The binder covers a largely helical surface on the anti-sigma factor antagonist of Mycolicibacterium psychrotolerans, where a patch of methionines and leucines lies beside a serine and a loop phenylalanine, with charged residues around the rim. It is an 81-residue minibinder that starts out meeting this surface mainly through its third and fourth helices.

Target sequence: MIVVSDETTQADGHTALPSDRLFALDAIPMDGVVVLAARGEVDLTTAPVLADAIASHLAAAPYGLIVDLSNVDFLASAGMTVLLEGHQSARRSEKRFGVVADGRGTSRPMKLMGLDRELSLHATLSDALSDFR

Starting binder: SDEEFEDFLRLIEELIEEYEAGDKEGFEILLDRLRREVRSGDNPVIREILRELERADDRFFEALITFYRLLRILAERRREE

In silico complex, binder last:
Amino acid sequence: MIVVSDETTQADGHTALPSDRLFALDAIPMDGVVVLAARGEVDLTTAPVLADAIASHLAAAPYGLIVDLSNVDFLASAGMTVLLEGHQSARRSEKRFGVVADGRGTSRPMKLMGLDRELSLHATLSDALSDFR
Amino acid sequence: SDEEFEDFLRLIEELIEEYEAGDKEGFEILLDRLRREVRSGDNPVIREILRELERADDRFFEALITFYRLLRILAERRREE
């Protein structure tokens, strides 16, 4: 579903728009590492957006990528799969891949699923950046 | 335990099969069994599935499939360890 048609034609107020909680990504280059800061919710609708961003910025970053989920309130299984695939892609390119998460909607479900065995999970961006050094 | 994890995966597979077959009654029975397992046992994986399904609303089956795919990926990676 495209958001543009909802913005131009919908006025009834009872339609539950996907944009009730804006998903957004910001890419911040930091000395050969890109920090990809996400906010909102990573679900069936937004996980593909995150996947595309990871692929693009990982290709452009010589040393690697950090996905910062500090402002993400909910991480669905589709998002966890995106992170695992990003990690694998980074390994194939001999690049580093870190994840920042310390919230009940992100780090806790990832640890329960065992993703902490597969991913470099960090409580803070500072910790993740230190690991790159 | 590994046995509980395998039983859980089997239950999820049955849910998918019942839904795809259009057996609404069978699907609801298995879904209720899943809900009861959360109440009677503190299984955090089952709890996460129910949380995601509840948030998915009318897309709950798509959410179930994505959760199942994640579990399959993780199971495969554990065998490679």

All structures are computed, and each change in binding reflects how a prediction rates that variant's interface, with nothing measured. Every trial mutates the current lead, which at first is the starting binder.

Trial 1 puts arginine in place of Pro44 and aspartate in place of Glu52. One would expect this variant to bind far more weakly than the current lead. Position 44 loses touch with target Leu112. Glu52 lies against target Phe74, Ala76 and Ser77 and hydrogen bonds to the serine's backbone and side chain, whereas the shorter aspartate only grazes Phe74 and Ala76. Lost reach is a plausible cause, though either mutation may contribute.

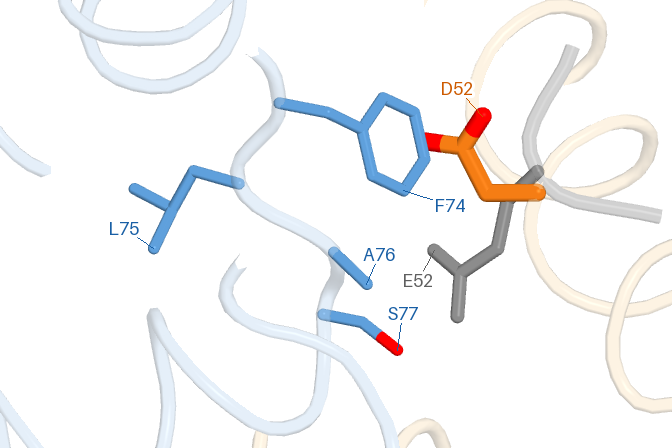
Aspartate in place of Glu52 beside target Phe74, Ala76 and Ser77, with the old side chain gray, the new one orange and target residues blue. The close-ups each come from a single predicted structure, whose polar contacts are dashed; the discussion ignores those that don't recur across predictions.

In trial 2, owing to arginine in place of Glu48, valine in place of both Glu52 and Arg55, and phenylalanine in place of Arg78, the complex is predicted to weaken greatly. The variant cannot be placed reliably on the target, so its contacts are unknown. Valine side chains could supply neither Glu52's hydrogen bonds nor Arg55's salt bridge to target Glu41.

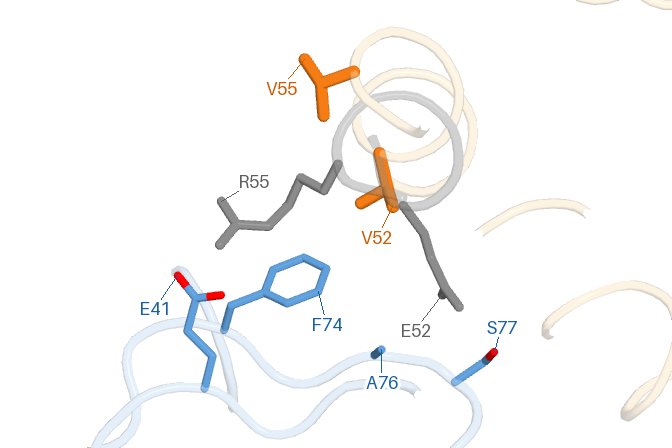
Valine in place of Glu52 and Arg55, overlaid on the earlier design's pose near target Glu41, Phe74 and Ser77.

Trial 3 brings lysine in place of Arg55, tryptophan in place of Phe67, glutamate in place of Arg69 and isoleucine in place of Arg77. Predicted binding after these mutations is stronger, and the variant becomes the current lead. Lys55 keeps the bridge to target Glu41, and Trp67 offers a larger ring to the same target residues, Ser77 and Met113. Ile77 gives up a salt bridge to target Glu118 but still touches it, and removes a positive charge near target Arg91. Better burial and less repulsion may both help, but no mutation is tested alone.

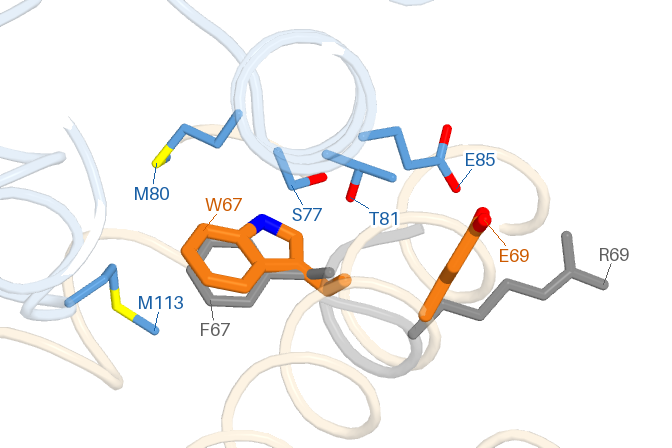
Tryptophan in place of Phe67 and glutamate in place of Arg69, with target Ser77, Thr81, Glu85 and Met113.

In the trial 4 variant, with methionine in place of Glu48, valine in place of Glu52 and tyrosine in place of both Glu69 and Arg78, modelled recognition of the target is far poorer. No dependable binding geometry emerges. The mutations remove Glu48's salt bridge to target Arg108 and Glu52's hydrogen bonds to target Ser77, and suspicion falls on the valine shared with trial 2.

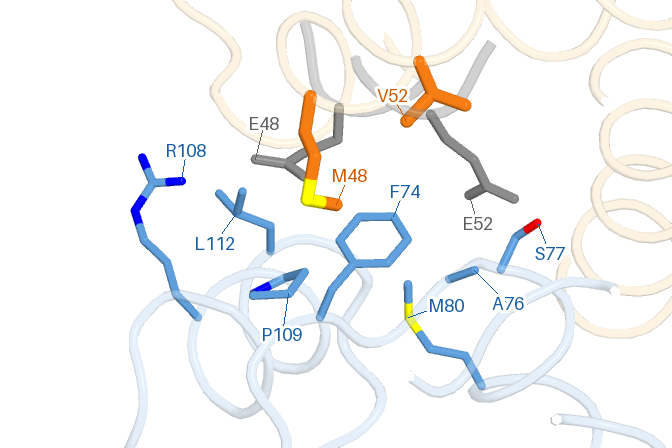
Valine in place of Glu52 and methionine in place of Glu48, overlaid on the earlier design's pose near target Phe74, Ser77 and Arg108.

Engineered into the current lead in trial 5, valine in place of Glu48 and glutamine in place of Glu52 roughly preserve predicted binding. Val48 cannot bridge to target Arg108, which suggests that this pairing is dispensable. Glutamine matches glutamate's length and hydrogen bonds to the backbone of target Leu75 and Ser77, so reach and polarity may matter more here than charge. Neither mutation is kept.

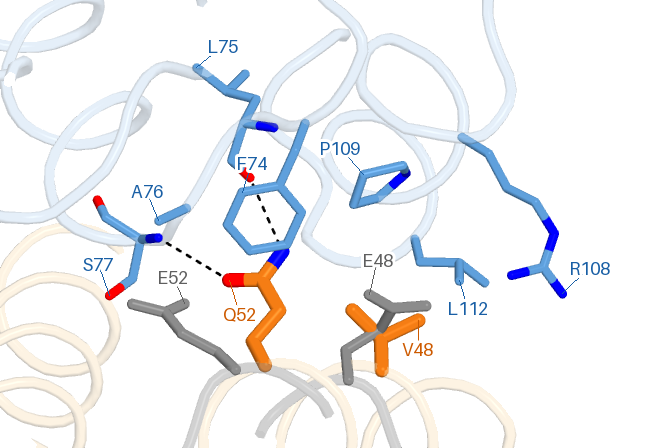
Glutamine in place of Glu52 and valine in place of Glu48, with target Leu75, Ser77, Pro109 and Leu112.

Trial 6 puts isoleucine in place of Val45 and leucine in place of Glu48. One would expect this variant to bind more tightly, and it becomes the current lead. Ile45 stays against target Met113, while Leu48 trades the bridge to target Arg108 and contact with Leu112 for nonpolar contact with Pro109 and Met113. Together they probably cover this hydrophobic patch more fully.

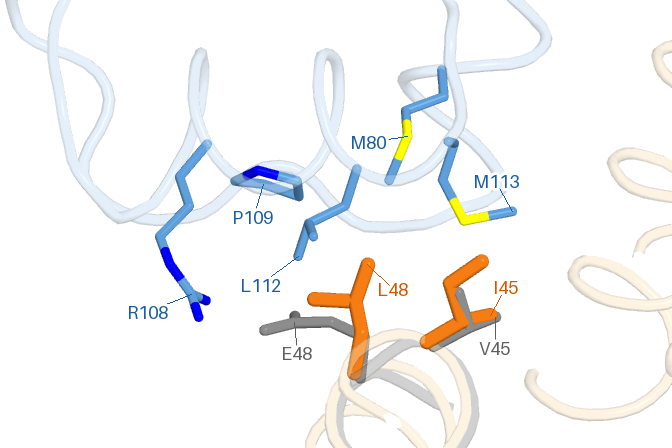
Leucine in place of Glu48 and isoleucine in place of Val45, with target Arg108, Pro109 and Met113.

In trial 7, owing to proline in place of Glu52 and phenylalanine in place of Leu48, Leu70 and Leu74, the modelled complex weakens sharply. The new rings all find hydrophobic partners, but Pro52 makes no lasting contact, and binder Lys55 loses target Glu41 and Phe74. Proline lacks a hydrogen-bonding side chain and may also distort the third helix.

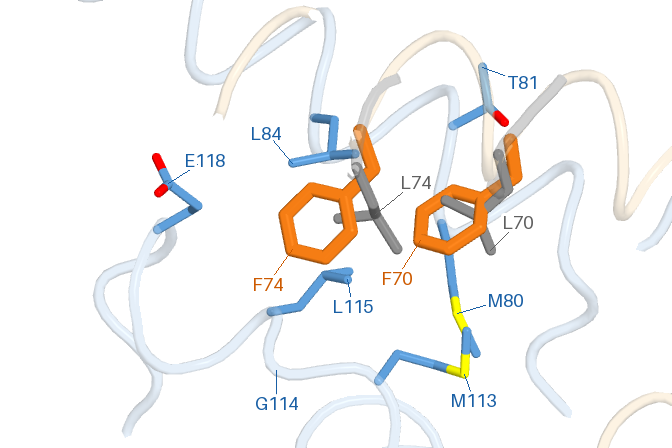
Phenylalanine in place of Leu70 and Leu74, with target Met80, Leu84, Met113 and Leu115.

Trial 8 brings valine in place of Phe5 and glutamate in place of Arg33. Computed binding afterwards is about the same, and the current lead stands. Position 5 loses its contact with target Met113, apparently a minor one, and neither residue at position 33 steadily engages the target.

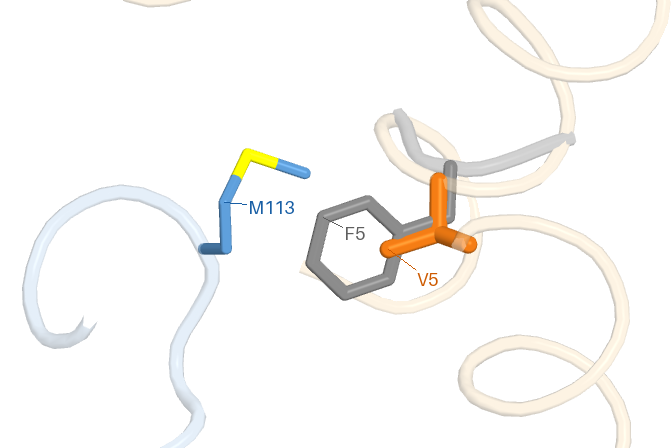
Valine in place of Phe5, with target Met113.

In the trial 9 variant, with aspartate in place of Leu48, methionine in place of both Thr66 and Trp67, and threonine in place of Ile73, predicted recognition is poorer. Asp48 gains a salt bridge to target Arg108 but leaves Pro109 and Met113. Positions 66 and 67 lose their hydrogen bonds to target Ser77 and their respective contacts with Leu44 and Met113. The bridge seems not to repay these combined losses.

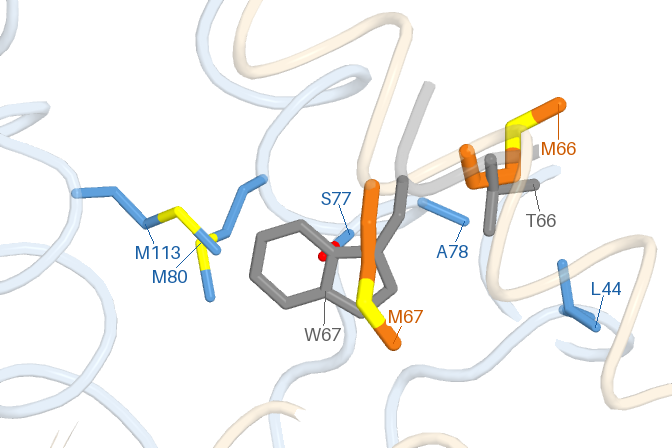
Methionine in place of Thr66 and Trp67, with target Leu44, Ser77, Ala78 and Met113.

Introduced in trial 10, glutamate in place of both Pro44 and Thr66, arginine in place of Lys55 and leucine in place of Ile73 leave predicted binding about as it is. Glu44 adds a bridge to target Arg108, Arg55 keeps the one to Glu41, and Leu73 settles against target Leu84. Positions 66 and 67 lose their hydrogen bonds to target Ser77. Gains and losses may cancel or may all be small, and nothing is carried forward.

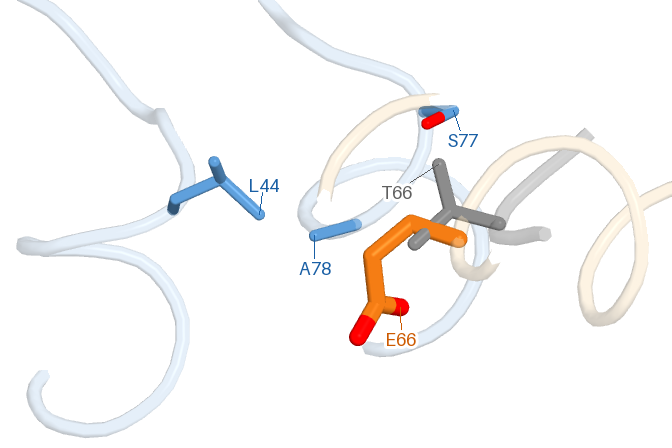
Glutamate in place of Thr66, with target Leu44, Ser77 and Ala78.

Trial 11 puts phenylalanine in place of Leu70 and leucine in place of Ile73. One would expect this variant to bind about as tightly as the current lead, which stays. Leu70 touches target Ser77 and Met80, while the ring spans Met80, Leu84, Met113 and Leu115. Binder Phe5 and Leu74 lose target Met113, however, so the ring may merely take over surface from its neighbours.

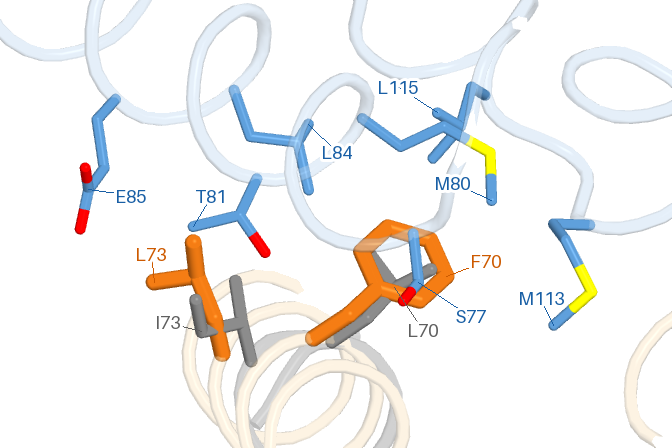
Phenylalanine in place of Leu70 and leucine in place of Ile73, with target Met80, Leu84, Met113 and Leu115.

In trial 12, owing to leucine in place of Phe5, serine in place of Glu52 and methionine in place of both Glu69 and Leu70, the complex is predicted to weaken greatly. Ser52 holds no steady contact, probably because its hydroxyl falls short of target Ser77. Met70 spreads over the hydrophobic patch, but binder Leu74 loses target Met113 and Leu115.

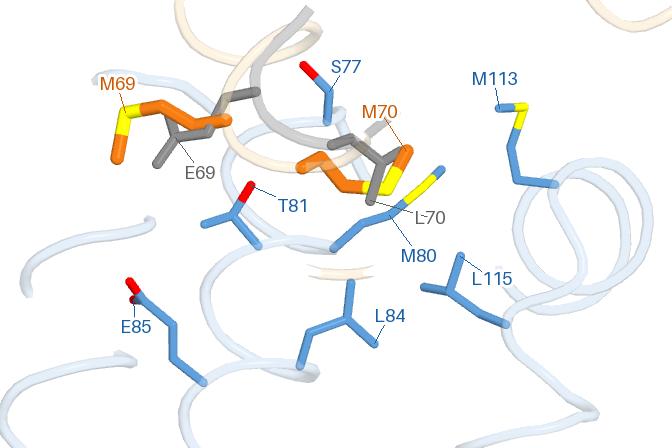
Methionine in place of Leu70 and Glu69, with target Met80, Thr81, Leu84 and Met113.

Trial 13 brings glutamine in place of Arg51, aspartate in place of Glu52 and histidine in place of both Arg59 and Leu70. Computed binding after these mutations is far weaker, with no trustworthy arrangement to inspect. Besides shortening position 52, they put a polar ring where leucine meets target Met80 and replace the arginines that contact target Phe74, Leu44 and Thr45. Any of these could contribute.

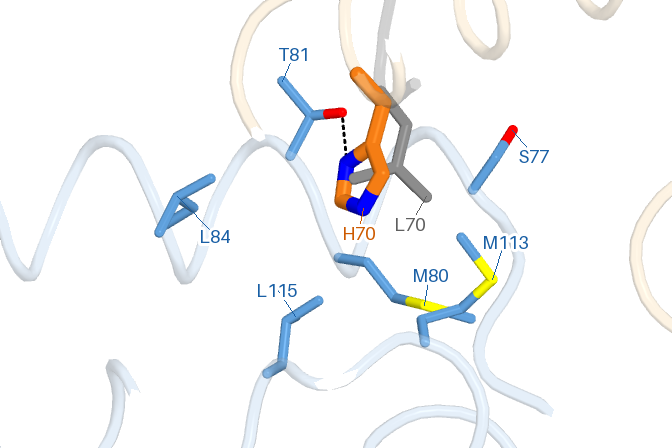
Histidine in place of Leu70, with target Ser77, Met80, Leu84 and Met113.

In the trial 14 variant, with arginine in place of Glu3 and phenylalanine in place of Leu70, modelled recognition is essentially unchanged. Position 3 has no stable target contact before or after. Phe70 again reaches target Leu84, Met113 and Leu115, while binder Ile77 loses target Glu118. The ring appears tolerated without benefit, and neither mutation is kept.

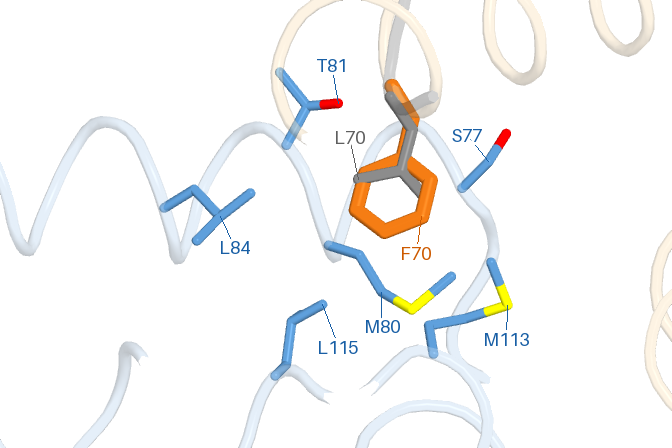
Phenylalanine in place of Leu70, with target Met80, Leu84, Met113 and Leu115.

Engineered into the current lead in trial 15, aspartate in place of Glu52 and phenylalanine in place of Leu70 loosen predicted binding. Asp52 keeps target Ala76 and the bond to Ser77's backbone, but loses Phe74 and the bond to the serine's side chain. Since Phe70 is tolerated in trials 11 and 14, the shortening of position 52 by one methylene is the likely cause.

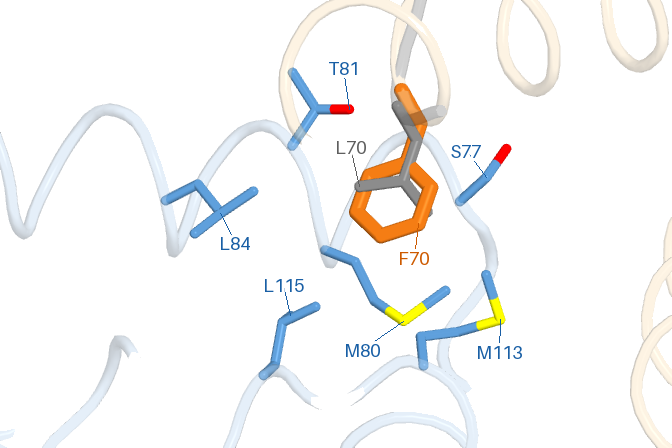
Phenylalanine in place of Leu70, with target Ser77, Met80, Leu84 and Met113.

Trial 16 puts glutamate in place of Thr66 and valine in place of Leu74. One would expect about the same binding, and the current lead stands. The smaller Val74 only brushes target Leu84, Met113 and Leu115, while binder Leu70 picks up Met113, perhaps compensating. As in trial 10, positions 66 and 67 lose their hydrogen bonds to target Ser77 at little apparent cost.

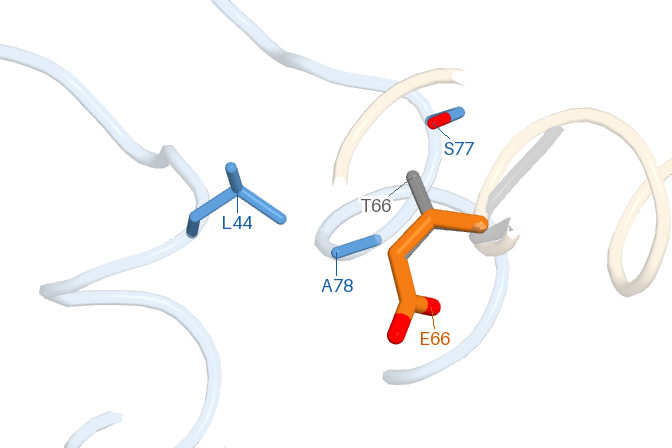
Glutamate in place of Thr66, with target Leu44, Ser77 and Ala78.

In trial 17, owing to methionine in place of Pro44, aspartate in place of Ile45, lysine in place of Leu48 and phenylalanine in place of Leu70, the computed complex weakens greatly. The binder's placement is too uncertain to give contacts. Charges at 45 and 48 probably suit target Pro109 and Met113 poorly, and the lysine may also repel target Arg108.

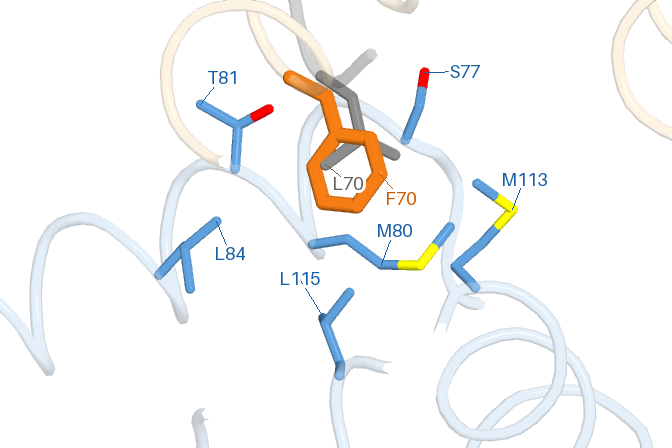
Phenylalanine in place of Leu70, with target Met80, Leu84, Met113 and Leu115.

The best design overall is the trial 6 variant, which is predicted to bind better than the start and has a confidently modelled interface. Its new residues are Ile45, Leu48, Lys55, Trp67, Glu69 and Ile77.

Final binder: SDEEFEDFLRLIEELIEEYEAGDKEGFEILLDRLRREVRSGDNPIIRLILRELEKADDRFFEALITWYELLRILAEIRREE

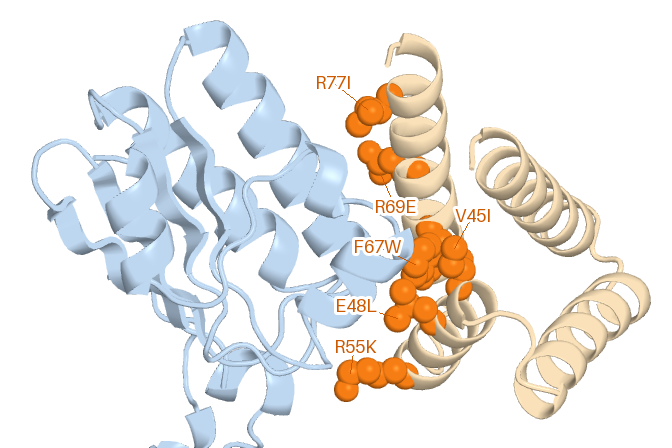
The whole final complex, with the target pale blue, the binder pale orange and side chains that differ from the start as orange spheres.

The predictions favor a long hydrogen-bonding side chain at binder position 52, reaching target Ser77 while lying against Phe74 and Ala76. Glutamate serves, and glutamine appears to substitute. Around target Met113 and Pro109 they favor hydrophobic cover from Ile45, Leu48 and Trp67, although these arrive in groups and cannot be credited singly. Leucine or phenylalanine at 70 extends that cover over target Met80, and lysine or arginine at 55 pairs with target Glu41. Binder positions 5, 66, 73 and 74 allow some latitude.

The predictions argue against aspartate, serine, valine or proline at 52, since every variant carrying one fares worse. They also disfavor variants that trade the hydrophobic residues at 45 and 48 for charges, and they show no clear reward for extra bulk at 70 or an added salt bridge to target Arg108.